Scientist: The target is a bacterial anti-sigma factor antagonist: MRIESENRSKAVLVHVIGRMDAVTAPEFDQVCTKLIADGAKNLVVDLGQMEYISSAGLRSILAAGKAVKSRGGDLLLCNMKGMVKEIFEISGFLSIFPLYPTADEALSHV

The starting nanobody, numbered sequentially along its chain: QVQLQESGGGLVQAGGSLRLSCAASGSSISGAQVGWYRQAPGKQREFVAISVGGEAWYAGSVKGRFTISRDNAKNTVYLQMNSLEPEDTAVYYCNVYKSGRQYWGQGTQVTVSA

All structures and binding outcomes here come from computation rather than measurement.

Is A56V+W57Y predicted to improve or worsen binding?

Colleague: Worsen it greatly, with no reliable pose. In the nanobody's CDR2, Ala56 bonds through its backbone to target Lys66, while Trp57 rests against target Leu62, Lys66, Ile96 and Phe97. Tyrosine may cover that largely greasy patch poorly, though valine could share the blame.

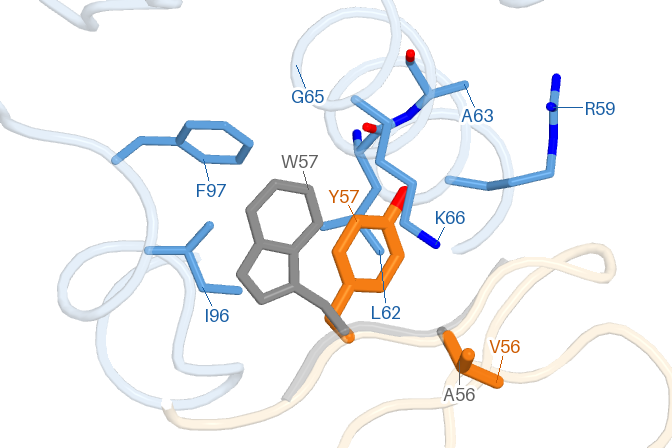
A56V+W57Y on the earlier pose near target Leu62, Lys66 and Ile96, with old side chains gray, new ones orange and target residues blue. These views use one predicted model apiece and draw its polar contacts as dashes; a bond that most other predictions lack is treated as absent in the text.

Scientist: Does I50L+Y97D leave predicted binding increased, decreased or unchanged?

Colleague: Sharply decreased, without a dependable pose. CDR2's Ile50 touches target Leu62 and Phe93. CDR3's Tyr97 bonds to the target's Ile53 backbone and lies against Ser54, Ser55, Leu58 and Ile87. Burying aspartate's charge there is probably costly, but the mutations aren't separated.

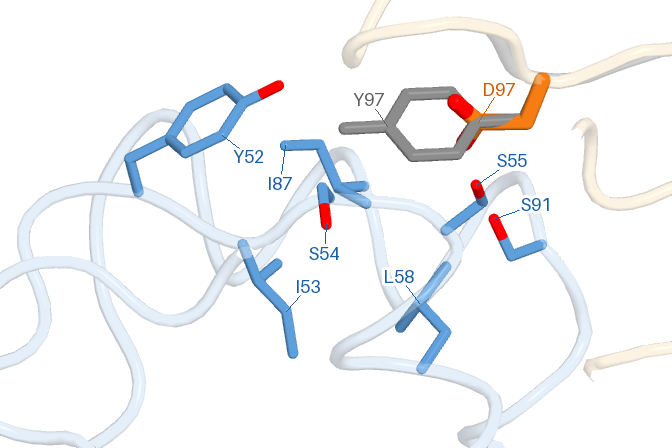
Y97D on the earlier pose, near target Ile53, Leu58 and Ile87.

Scientist: With W57L+Q102H, is binding predicted to drop?

Colleague: Yes, steeply, and no convincing pose emerges. Leucine is hydrophobic but lacks Trp57's broad ring, so it may underfill that patch. Histidine also alters CDR3's Gln102, which leans on target Ile90.

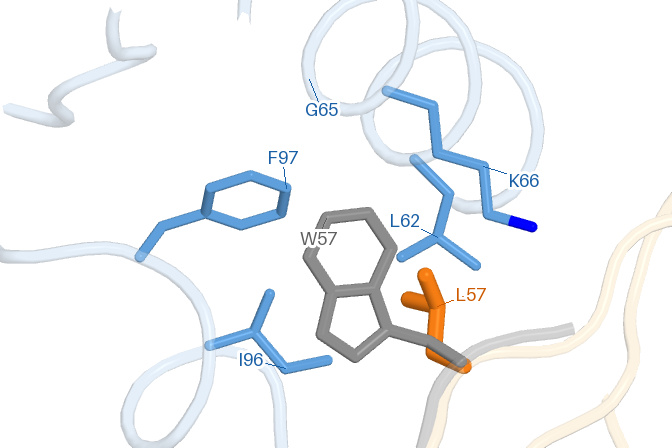
W57L on the earlier pose, near target Leu62, Ile96 and Phe97.

Scientist: Does G100F+Q102R represent a predicted improvement?

Colleague: No, a large regression, with no trustworthy pose. CDR3's Gly100 only grazes target Tyr52, and phenylalanine might crowd that spot or strain the loop. Arginine's effect beside target Ile90 can't be disentangled.

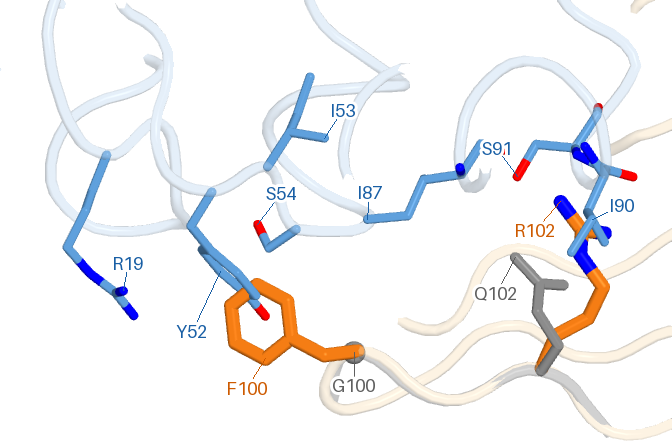
G100F+Q102R on the earlier pose, near target Tyr52 and Ile90.

Scientist: Is Y97W+S99N a predicted gain or loss against the incumbent?

Colleague: A heavy loss, leaving the pose uncertain. Tryptophan is bulkier than Tyr97 and lacks its hydroxyl, so it may fit poorly by target Ile53. Ser99 merely brushes target Tyr52, though asparagine could affect the loop.

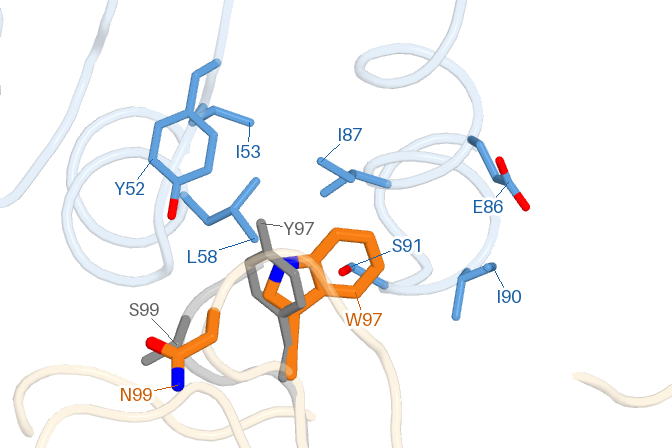
Y97W+S99N on the earlier pose, near target Tyr52, Ile53 and Ile87.

Scientist: How would you classify the predicted effect of A56H+Q102Y?

Colleague: About unchanged. His56 keeps the backbone bond to target Lys66. Tyr102 extends its packing from target Ile90 to Ile87 and Ser91, and bonds to the backbones of those two. The extra contacts bring no clear gain, so the starting design stays.

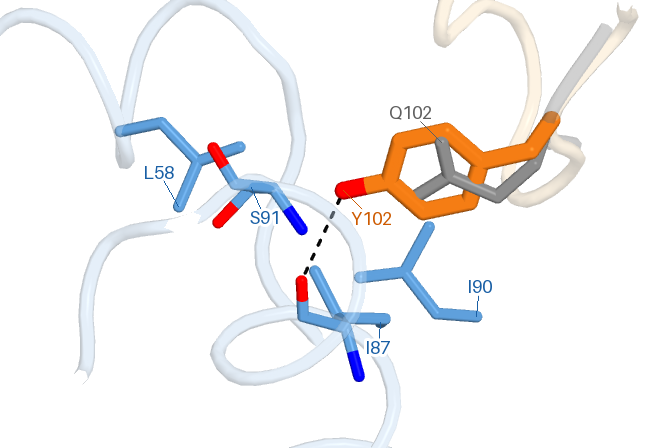
Q102Y beside target Ile87, Ile90 and Ser91.

Scientist: Suppose E55V is introduced. Does predicted binding fall?

Colleague: Yes, a long way, with no credible pose. CDR2's Glu55 lies against target Leu62 and Ala63 and forms a salt bridge with Lys66. Valine cannot make that bridge, which may matter in this particular design.

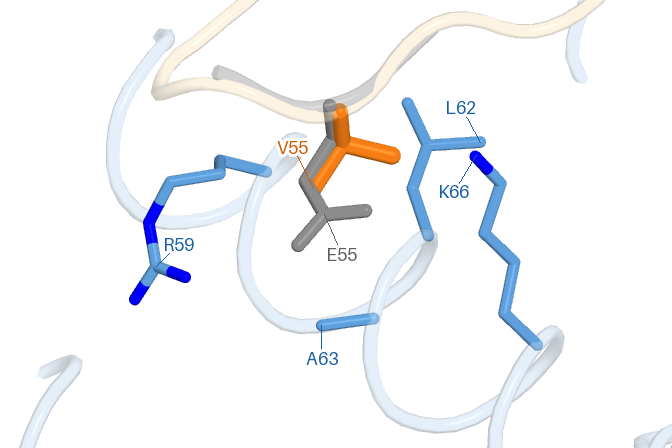
E55V on the earlier pose, near target Leu62, Ala63 and Lys66.

Scientist: Is Q33L+A56E expected to bind better?

Colleague: Yes, far better, and it becomes the incumbent. In CDR1, Gln33's bond to the target's Ser91 backbone gives way to leucine packing against Leu58, Ser91 and Phe93. Glu56 retains the backbone bond to target Lys66. Matching a greasy surface with leucine is a plausible explanation, though glutamate may contribute.

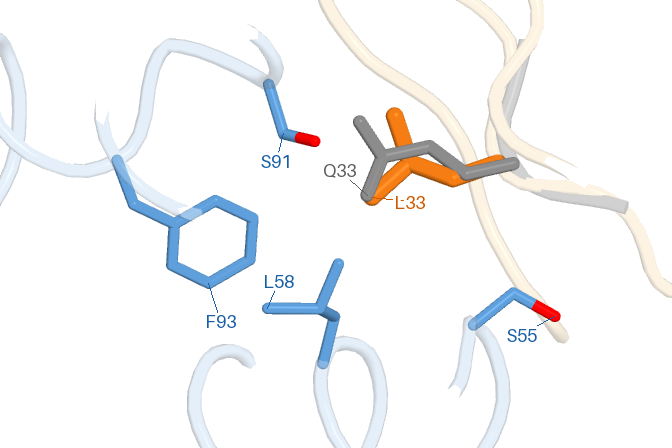
Q33L beside target Leu58, Ser91 and Phe93.

Scientist: Is A32S+L33R a predicted improvement or regression?

Colleague: A severe regression, with no settled pose. Ala32 hardly reaches target Ser55, whereas Leu33 sits against target Leu58 and Phe93. I suspect arginine's long, charged side chain in that hydrophobic spot.

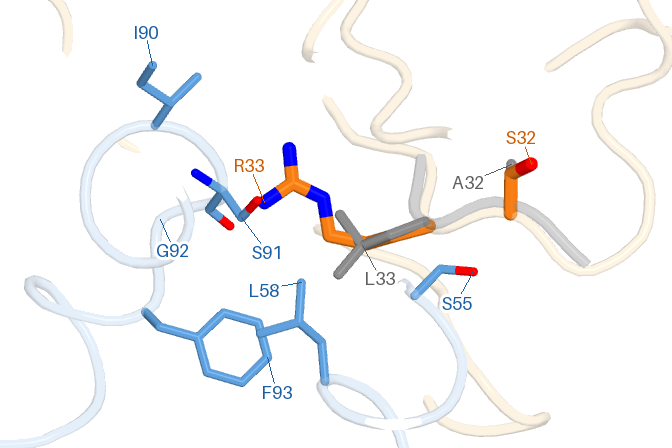
A32S+L33R on the earlier pose, near target Ser55, Leu58 and Phe93.

Scientist: Does E55D raise predicted binding, lower it or leave it level?

Colleague: It lowers it. In the incumbent, Glu55 bridges to target Arg59 and Lys66 and packs against Leu62 and Ala63. The shorter aspartate keeps only the Arg59 bridge, and Gly100 loses a backbone bond to target Tyr52. Negative charge alone seems insufficient.

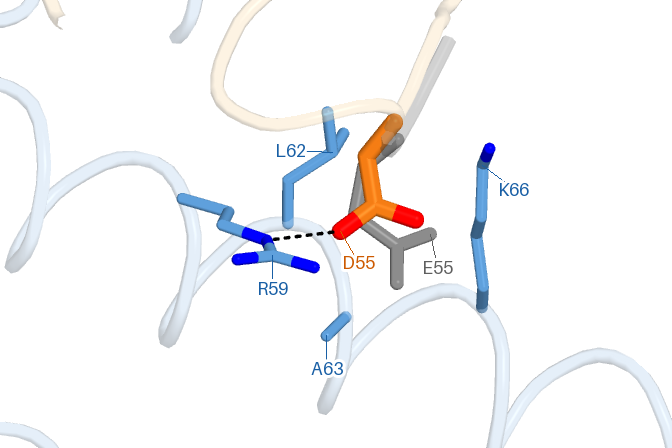
E55D beside target Arg59, Leu62, Ala63 and Lys66.

Scientist: Would E56Y+Y97W be expected to weaken binding?

Colleague: Yes, plainly. Tyr56 loses the backbone bond to target Lys66. Trp97 adds contact with target Ile90 but gives up the bond to Ile53. Gly100's bond to target Tyr52 and framework Trp104's contact with target Ile90 also disappear, so added bulk apparently fails to compensate.

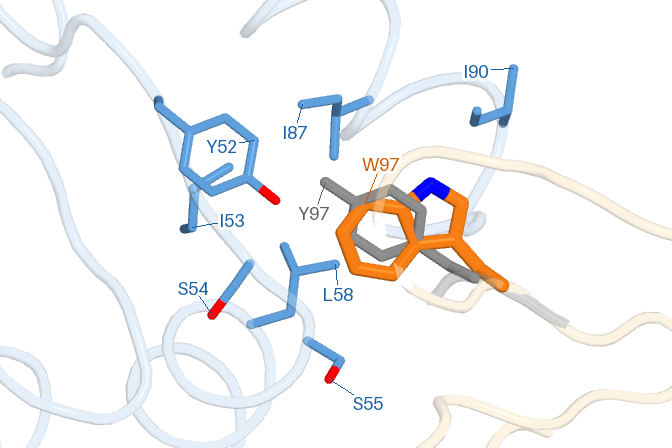
Y97W beside target Ile53, Leu58, Ile87 and Ile90.

Scientist: Does V52Q+W57Y improve predicted binding?

Colleague: No, it regresses, and the nanobody docks differently. CDR2's Val52 touches target Ser55 and Arg59, whereas Gln52 meets Tyr52 and Ile53, bonding to the latter's backbone. Tyr57 leaves tryptophan's patch for target Ile87 and Ile90. Trp57 may anchor the original pose, although it never changes alone.

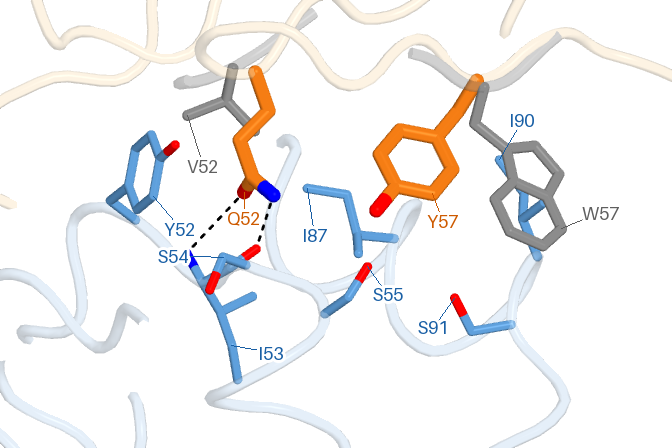
V52Q+W57Y near target Tyr52, Ile53, Ile87 and Ile90, with the old binder laid onto the new pose.

Scientist: Is G53L+Q102R predicted to be better or worse than the incumbent?

Colleague: Better, and it takes over. CDR2's Gly53 scarcely meets target Arg59, while leucine packs against target Ser55, Ala56 and Arg59, perhaps filling empty space. Arg102 still leans on target Ile90 and bonds to its backbone instead of to Ser91.

Other contacts shift too. Trp57 gains target Lys69, and Tyr97 moves onto target Ile90 and Ser91. Leu33 loses target Leu58 and Ser91, and framework Tyr37 loses its bond to target Ile90. Neither mutation can take sole credit.

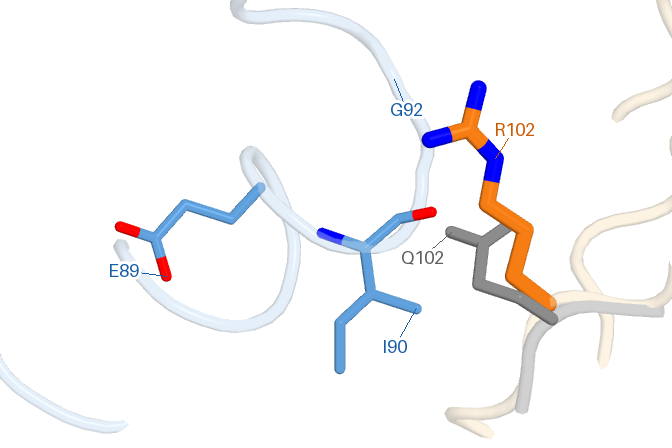
Q102R near target Glu89, Ile90 and Gly92, with the old binder laid onto the new pose.

Scientist: Which way does L53T+E55M move predicted binding, if at all?

Colleague: Far down, with no reliable pose. Threonine offers less greasy surface than Leu53 to target Ala56 and Arg59. Methionine cannot make Glu55's bridges to target Arg59 and Lys66. Which change matters is unresolved.

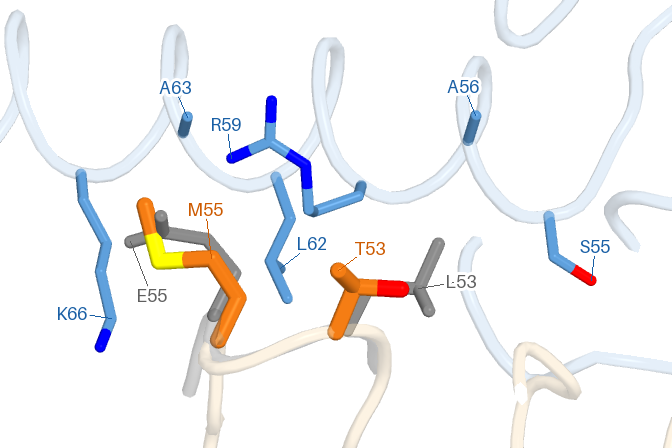
L53T+E55M beside target Ala56, Arg59, Leu62 and Lys66.

Scientist: With Y97L, is binding predicted to drop?

Colleague: No, it rises, and the mutation is kept. Tyrosine and leucine both pack against target Ile90 and Ser91, so the contacts don't explain it. With Tyr97 no longer bonding to target Ile53, a compact hydrophobic residue may simply fit better.

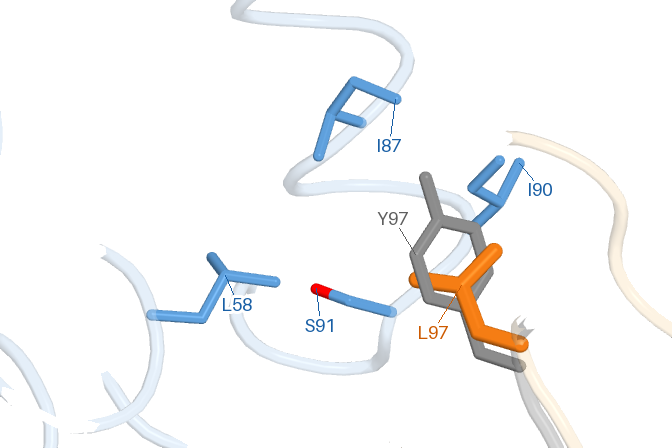
Y97L beside target Ile87, Ile90 and Ser91.

Scientist: Does E55V+R102K represent a predicted improvement?

Colleague: Yes, and both carry forward. Val55 gives up the salt bridges but still packs against target Arg59, Leu62 and Ala63. Lys102 preserves arginine's packing and backbone bond at target Ile90. E55V alone does badly in the starting design, so the intervening mutations, or the accompanying lysine, may make those bridges dispensable.

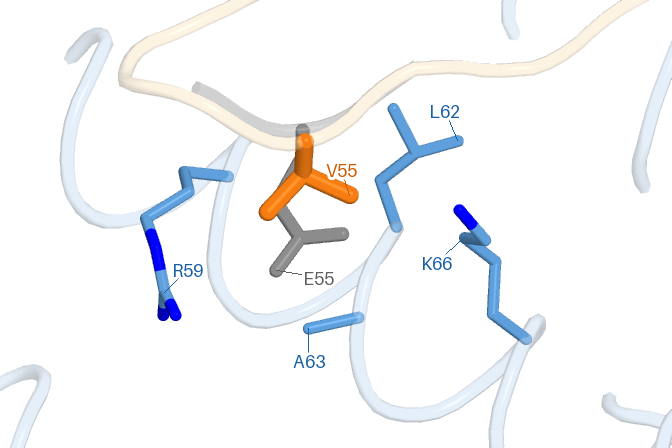
E55V beside target Arg59, Leu62, Ala63 and Lys66.

Scientist: Is G31A+L33H a predicted step forward or back?

Colleague: A large step back. In CDR1, Ala31 loses glycine's backbone bond to target Ser55, and His33 leaves target Phe93 to bond with Ser55. Val52 gains target Leu62 and Phe93, and Leu53 gains a backbone bond to target Arg59, but Ile50 loses target Leu62, Phe93 and Ile96. Disrupting that hydrophobic core probably outweighs the gains.

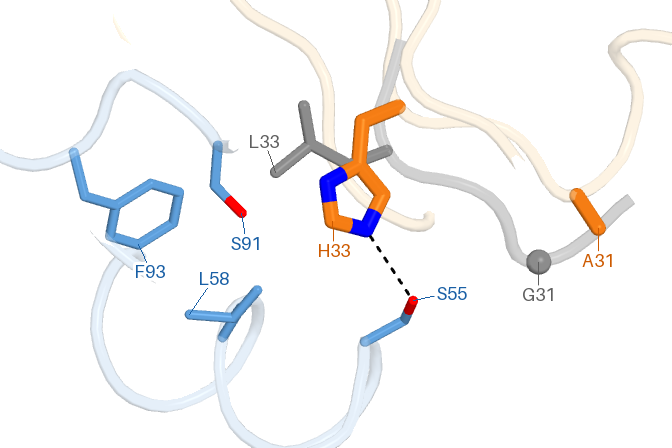
G31A+L33H beside target Ser55, Leu58 and Phe93.

Scientist: Which design comes out best overall?

Colleague: The one carrying Q33L+G53L+E55V+A56E+Y97L+Q102K, with a confidently modelled interface and predicted binding far better than the start: QVQLQESGGGLVQAGGSLRLSCAASGSSISGALVGWYRQAPGKQREFVAISVLGVEWYAGSVKGRFTISRDNAKNTVYLQMNSLEPEDTAVYYCNVLKSGRKYWGQGTQVTVSA

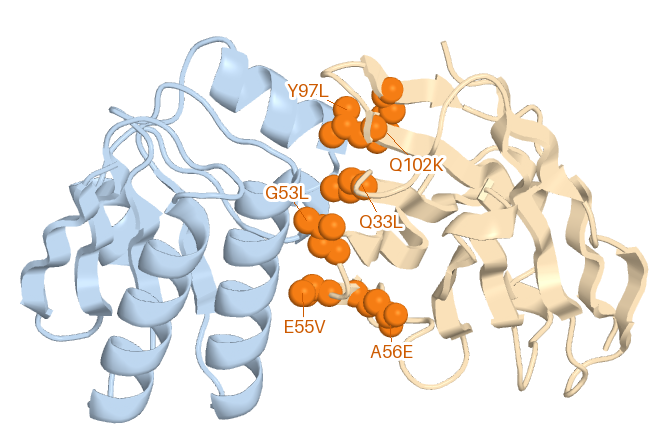
The final complex, with the target pale blue, the binder pale orange and side chains differing from the start as orange spheres.

Scientist: What does this target want from a binder?

Colleague: The predictions favor hydrophobic coverage of its helical surface. On the nanobody, Leu33, Phe47 and Ile50 together cover target Leu62, Phe93 and Ile96, while Trp57's broad ring spans Leu62 to Phe97. Aliphatic residues at nanobody positions 52, 53 and 55 line the helix around target Arg59, and Leu97 meets target Ile90 and Ser91.

Hydrogen bonds involve the backbone: Gly31 to target Ser55, Glu56 to target Lys66, and a long, basic side chain at 102 to target Ile90.

The predictions argue against polar or charged residues at nanobody position 33, smaller ones at 57, and aspartate or tryptophan at 97, though that evidence comes from paired mutations. At 55, avoid aspartate, and treat valine as favored only in the later design's context.